# Designing a minibinder against a Spo0A homolog

The target is a stage 0 sporulation protein A homolog from Eubacteriales.

Target sequence: MMKKIKRIINIEDSMGKHWDINRALSWNGYPNAELASNAEQGLEMIENAIKEGNPYELLITDMYFSVHGAESEEAGLYVIEELKKRNIQMPIIVCSSLNYNIPEITGCVFYNKSKDLSWEFREVLNRLS

The site runs along a target helix bearing Met15, Trp19, Arg23, Ser26 and Trp27, with Asn32 and Leu35 nearby. A 75-residue binder faces it with two helices.

Starting binder: NNNSSSLSSAEIAELRRILQILEAMMEFLLDILEEVESDDDDENAEERKRIKKALWAIMEYLMEIIAEVDKAINQ

Predicted complex (target, then binder):
Amino acid sequence: MMKKIKRIINIEDSMGKHWDINRALSWNGYPNAELASNAEQGLEMIENAIKEGNPYELLITDMYFSVHGAESEEAGLYVIEELKKRNIQMPIIVCSSLNYNIPEITGCVFYNKSKDLSWEFREVLNRLS
Amino acid sequence: NNNSSSLSSAEIAELRRILQILEAMMEFLLDILEEVESDDDDENAEERKRIKKALWAIMEYLMEIIAEVDKAINQ
């Protein structure tokens, strides 16, 4: 039985990391996340989903991807601020090789290829209910 | 309409074998992508960009197929 969350977006420019996230989501009973590879694509997808009446119910974002065509180490912060400016409310999980403690997010999953990402996601995903 | 909706244990076992193959293909394509991305030679930058774009499209489609096979196993 799928979890109550029906639609997840992952803003991420690493296909390998996206695959690892999707396997962790599946192991925890969540659907695969849809992929956006930069800030503008991600924000456009989020807004379009709202307009269609089928909004994403979870954002999983990295901190390192492109904003306005340039790579940024704070790209996830930019997305979070844009969502706030646009008055878009949704749970946010940061999945990064650095730890973040930001009041706007549900939690942070530390990404390490050698760790079992499924358990790390379980801890943060349990905070959604 | 659902007169063949119930899968036999043999059919489920075949789908699981297919799923293993698809996941192995995914891992293989990721290895290729990593090789393409680790090369920063400017001379071939546009070719690497085209290859990366093609690999991304293939892997996105492959993940959709994997999700459908997994769904069929667990329905």

All structures and outcomes here come from computation, with no experiment behind them. Each design mutates the baseline, the best binder so far.

## Design 1

E23A, M26S, E27W and L30F alter four first-helix residues that contact target Trp19. Binder Glu27 also pairs with target Arg23, while Leu30 covers target Met15 and Gly16.

The modelled interface deteriorates sharply, and the baseline stays. No reliable binding mode emerges, perhaps because so much packing around the tryptophan changes at once.

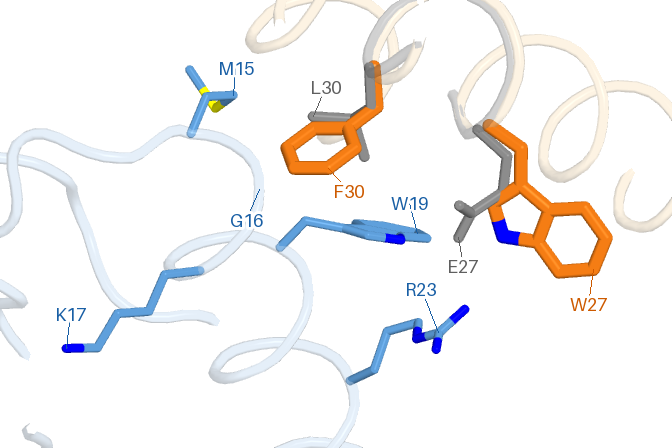
E27W and L30F overlaid on the baseline pose near target Met15, Trp19 and Arg23, with old side chains gray, new ones orange and target residues blue. Each close-up shows one of several predicted models, with close polar atoms joined by dashes; the description keeps to bonds found in a majority of the models.

## Design 2

L30E puts an acid where leucine meets target Met15, Gly16 and Trp19. A67F enlarges a residue that grazes target Asn32.

This much poorer predicted binder is discarded. Its placement is uncertain; burying a charge or crowding the target loop could each be responsible.

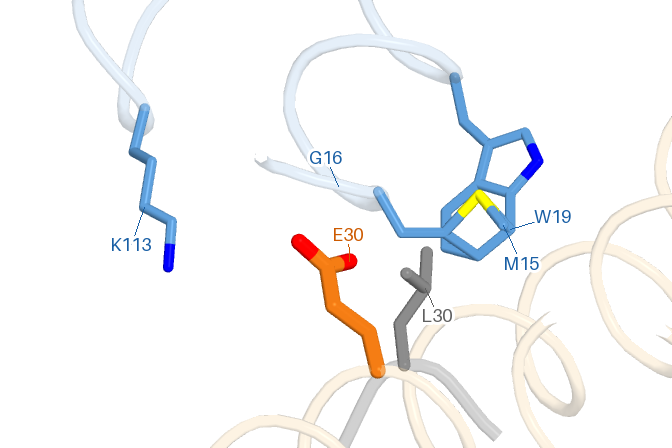
L30E beside target Met15, Gly16 and Trp19.

## Design 3

W56T shrinks a second-helix tryptophan lying against target Asp13, Met15 and Leu35.

The modelled interaction is essentially unchanged, so the baseline keeps tryptophan. Threonine reaches only target Met15, suggesting that the ring's other contacts add little.

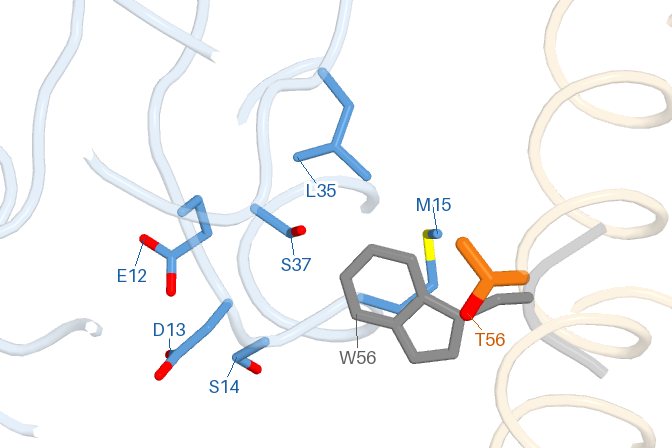
W56T with target Asp13, Met15 and Leu35.

## Design 4

N74L replaces an asparagine near the binder's C-terminus that has no lasting target contact.

The modelled interface improves, and Leu74 joins the baseline. It makes no persistent contact either, but target Arg23 now forms salt bridges with binder Glu23 and Asp70 instead of Glu27. The benefit may be indirect, since leucine favors helices more than asparagine does.

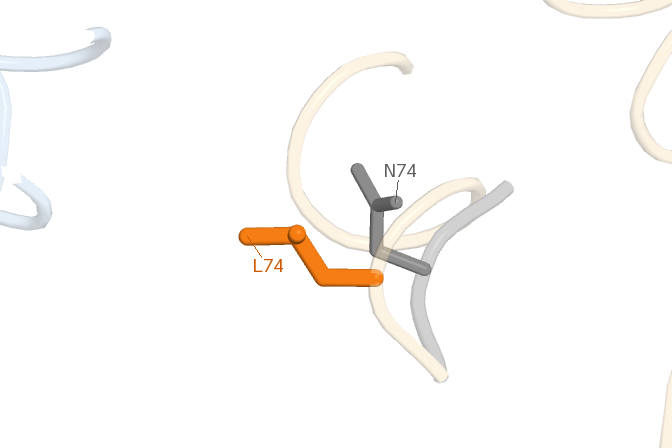
N74L, with no target residue close enough to draw.

## Design 5

E60L replaces a glutamate skimming target Met15 and Leu35. E68P changes one with no regular target partner.

The modelled interaction gets stronger, and both mutations carry forward. Leu60 settles against those two nonpolar target residues, while Pro68 stays unengaged. Hydrophobic packing is a plausible cause, though neither mutation is tested alone.

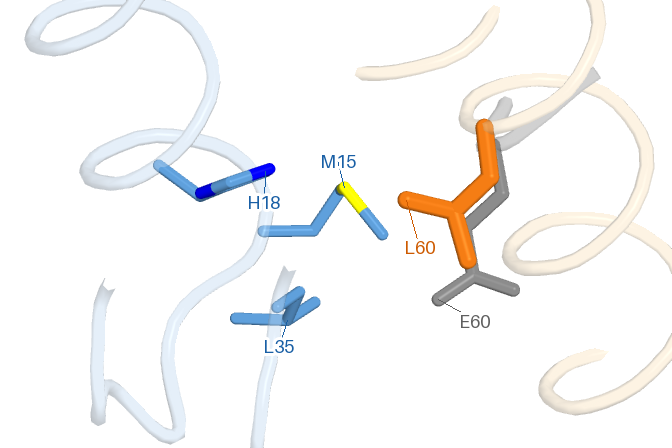
E60L near target Met15 and Leu35.

## Design 6

I51R and K71H change residues without stable target contacts. W56V trims the ring over target Met15 and Leu35, and D70I removes a salt bridge to target Arg23 and a hydrogen bond to target Ser26.

The result is a far poorer predicted binder and is dropped. With no dependable model of the complex, the cause is unresolved, although design 3 suggests the tryptophan itself is dispensable.

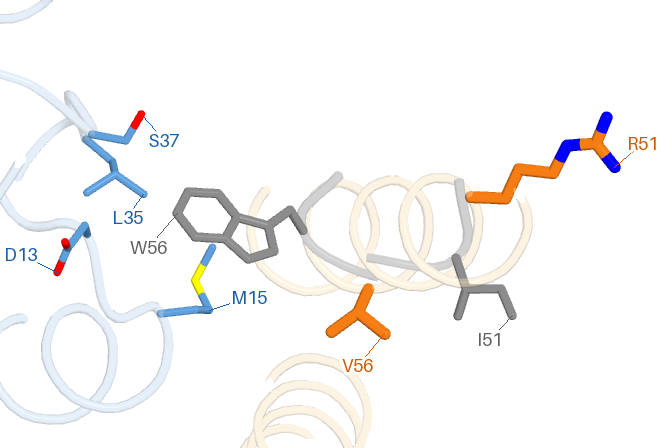
W56V and I51R overlaid on the baseline pose, with target Asp13, Met15 and Leu35.

## Design 7

L19W and A67Q enlarge residues that brush target Arg23 and Asn32, respectively. M59Y changes a contact with target Met15, and D70K reverses a charge paired with target Arg23.

The modelled interface deteriorates severely, leaving the baseline in place. The binder finds no convincing position, possibly through added bulk or repulsion between lysine and arginine.

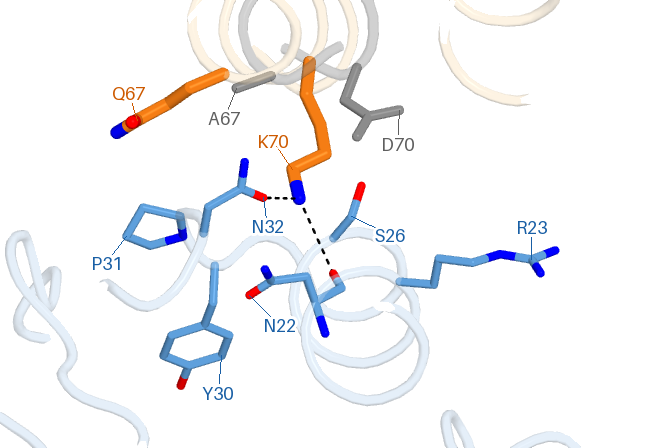
D70K and A67Q near target Arg23, Ser26 and Asn32.

## Design 8

E23V replaces the glutamate contacting target Trp19 and Arg23, and L33F the leucine on target Met15. K71V changes an unengaged lysine, and L74Y a leucine just reaching target Met1, Ser26 and Gly29.

The modelled interaction holds about level, and nothing is adopted. Val23 retains target Trp19 without the salt bridge, and Phe33 disengages. Val71 and Tyr74 pick up target Ser26 and Trp27, respectively, so gains may offset losses.

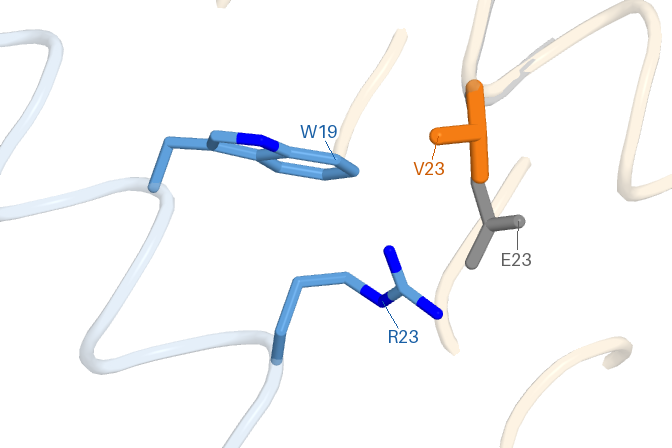
E23V beside target Trp19 and Arg23.

## Design 9

E23K reverses the charge of the glutamate that rests on target Trp19 and pairs with target Arg23.

The modelled interaction gets much weaker, so glutamate stays. Lys23 still meets the tryptophan, but target Arg23 loses its bridges to binder positions 23 and 70, and a new one between binder Glu34 and target Lys113 does not compensate. Since neutral valine was tolerated in design 8, charge repulsion is the likely problem.

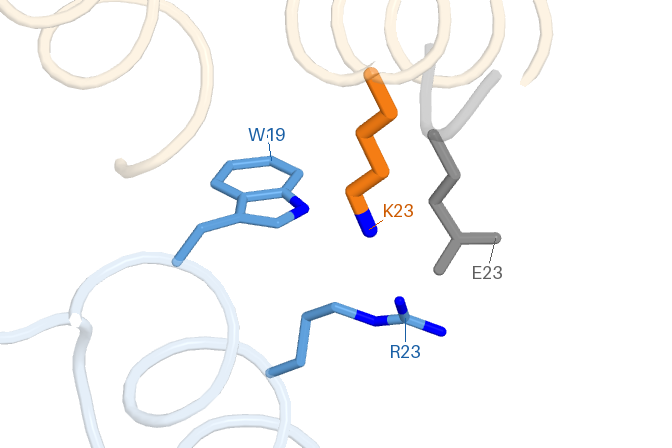
E23K next to target Trp19 and Arg23.

## Design 10

M26E substitutes an acid for the methionine lying against target Trp19.

This is a much poorer predicted binder, and methionine is retained. No trustworthy arrangement is found. Methionine probably supplies nonpolar cover for the indole ring, which a carboxylate needing water cannot replace.

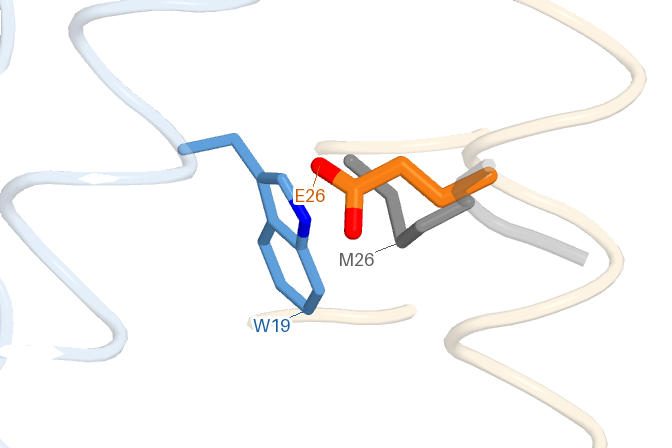
M26E overlaid on the baseline pose beside target Trp19.

## Design 11

E23K and M26K place lysines at two positions touching target Trp19, the first also paired with target Arg23.

The modelled interface deteriorates greatly, and the baseline stands. The binding mode is undefined. E23K is harmful enough alone that lysine's effect at position 26 cannot be separated.

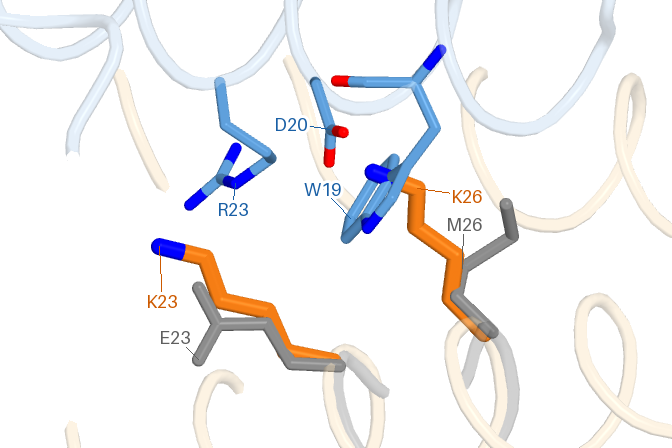
E23K and M26K overlaid on the baseline pose near target Trp19, Asp20 and Arg23.

## Design 12

L30V shortens the leucine over target Met15, Gly16 and Trp19, and M63S the methionine on target His18 and Trp19. D70Y replaces the partner of target Arg23 and Ser26, while L74V trims a marginal contact.

The modelled interaction gets far weaker, and the set is rejected. Val30 keeps only target Gly16, and Ser63 trades its packing for another hydrogen bond to target Asn32. Tyr70 and Val74 reach target Trp27, apparently too little to repay uncovering target Trp19.

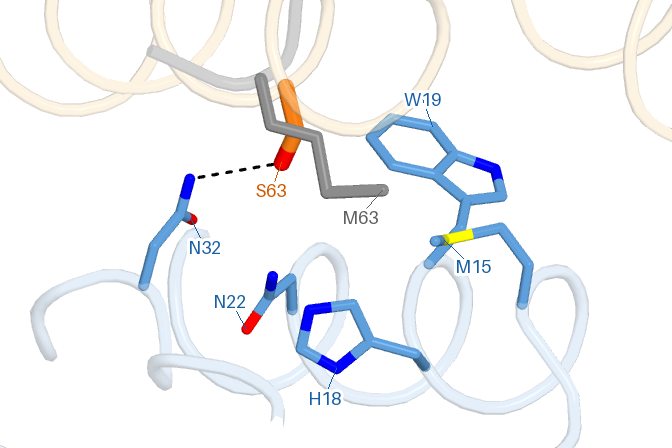
M63S among target His18, Trp19 and Asn32.

## Design 13

L30Y and L60Y put aromatic rings in place of two leucines on target Met15. A67K and L74K add charges at light contacts with target Asn32 and Ser26, respectively.

A far poorer predicted binder results, so the baseline is kept. It has no credible placement. Tyrosine may be too bulky beside target Gly16, but any of the four could contribute.

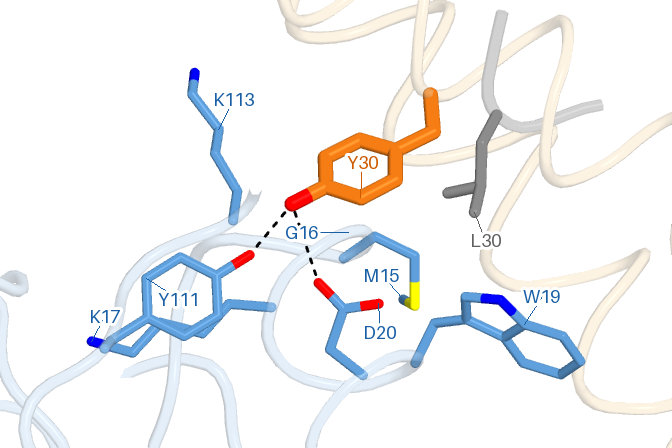
L30Y near target Met15, Gly16 and Trp19.

## Design 14

L60V shortens the leucine on target Met15 and Leu35. M63Q makes the residue against target His18 and Trp19 polar.

The modelled interface is about as good as before, and the baseline remains. Both positions lose packing, but Gln63 and binder Asp70 hydrogen-bond to target Asn32, and binder Ala67 closes against it. These loop contacts may balance the loss.

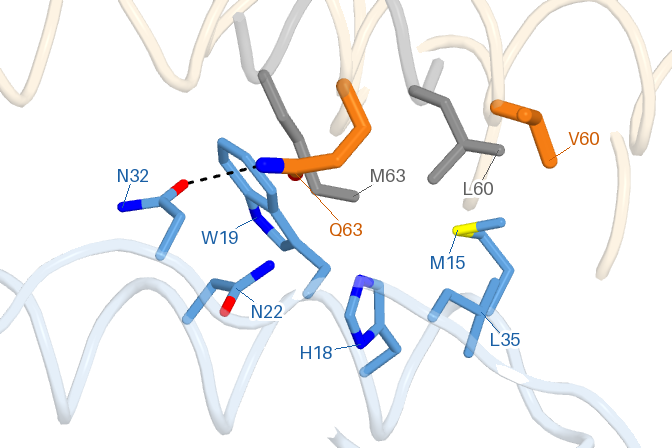
M63Q and L60V with target Trp19, Asn32 and Leu35.

## Design 15

L33I alters the branching of a residue on target Met15. D70N neutralizes the aspartate bonded to target Arg23 and Ser26.

The modelled interaction gets weaker, and neither mutation is kept. Ile33 loses its contact, Asn70 only grazes target Ser26, and binder Glu23 also loses its salt bridge. Little seems to replace these interactions.

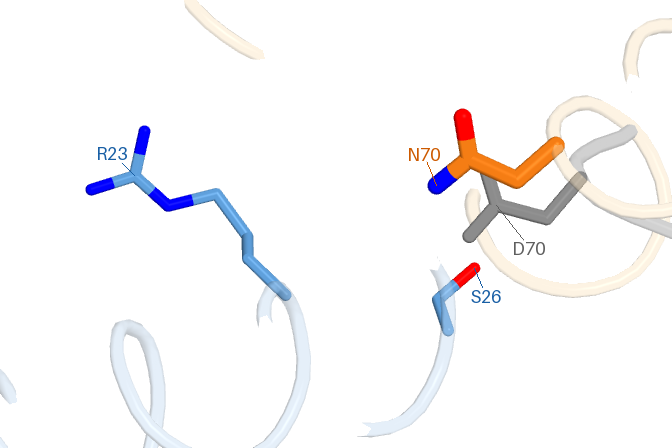
D70N beside target Arg23 and Ser26.

## Design 16

I58A and K71H change residues with no consistent target contact. M59I alters a contact with target Met15, and D70I replaces the aspartate bonded to target Arg23 and Ser26.

The modelled interface improves, and all four enter the baseline. Ala58 stays unengaged and Ile59 retains target Met15. Ile70 lies against target Ser26 and Trp27, while His71 touches target Met2 and hydrogen-bonds to the backbone of target Ser26 and Tyr30.

These contacts plausibly outweigh the lost salt bridge. D70I and K71H also appeared in design 6, so their value evidently depends on the accompanying mutations.

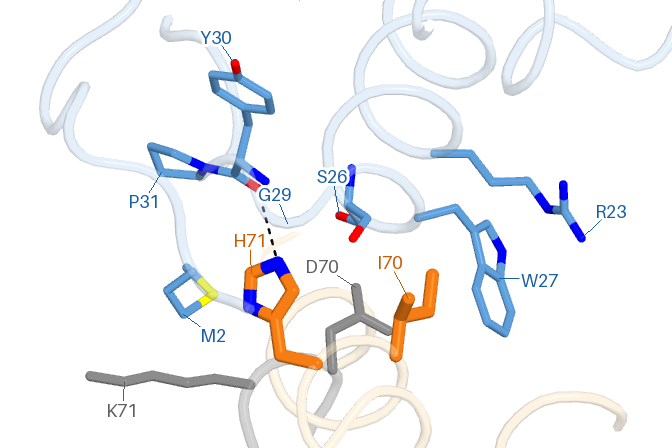
D70I and K71H near target Met2, Ser26, Trp27 and Tyr30.

## What the predictions favor

Design 16 is the best overall, a far better predicted binder than the start, with a confidently modelled interface.

Final binder: NNNSSSLSSAEIAELRRILQILEAMMEFLLDILEEVESDDDDENAEERKRIKKALWAAILYLMEIIAPVIHAILQ

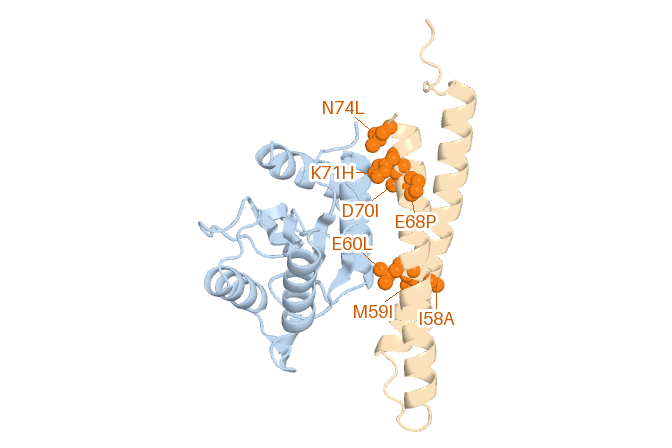
The final complex, with target pale blue, binder pale orange and side chains changed from the start as orange spheres.

The predictions favor nonpolar cover for target Met15 and Trp19, centered on binder Met26 and Leu30 and supported by Leu33, Ile59, Leu60, Met63 and Ile66. Evidence is most direct for Met26, since Leu30 never changes alone. Position 56 tolerates threonine, and position 63 can accept glutamine alongside Val60.

Near target Arg23, binder position 23 suits an acid, though valine can be accommodated. Farther along, the best model surrounds target Trp27 with binder Leu19, Ile70, Ile73 and Leu74, while His71 bonds to the target backbone.

The predictions argue against lysine at binder position 23, glutamate at 26, and combinations that replace Leu30 or remove Asp70's interactions without supplying new ones.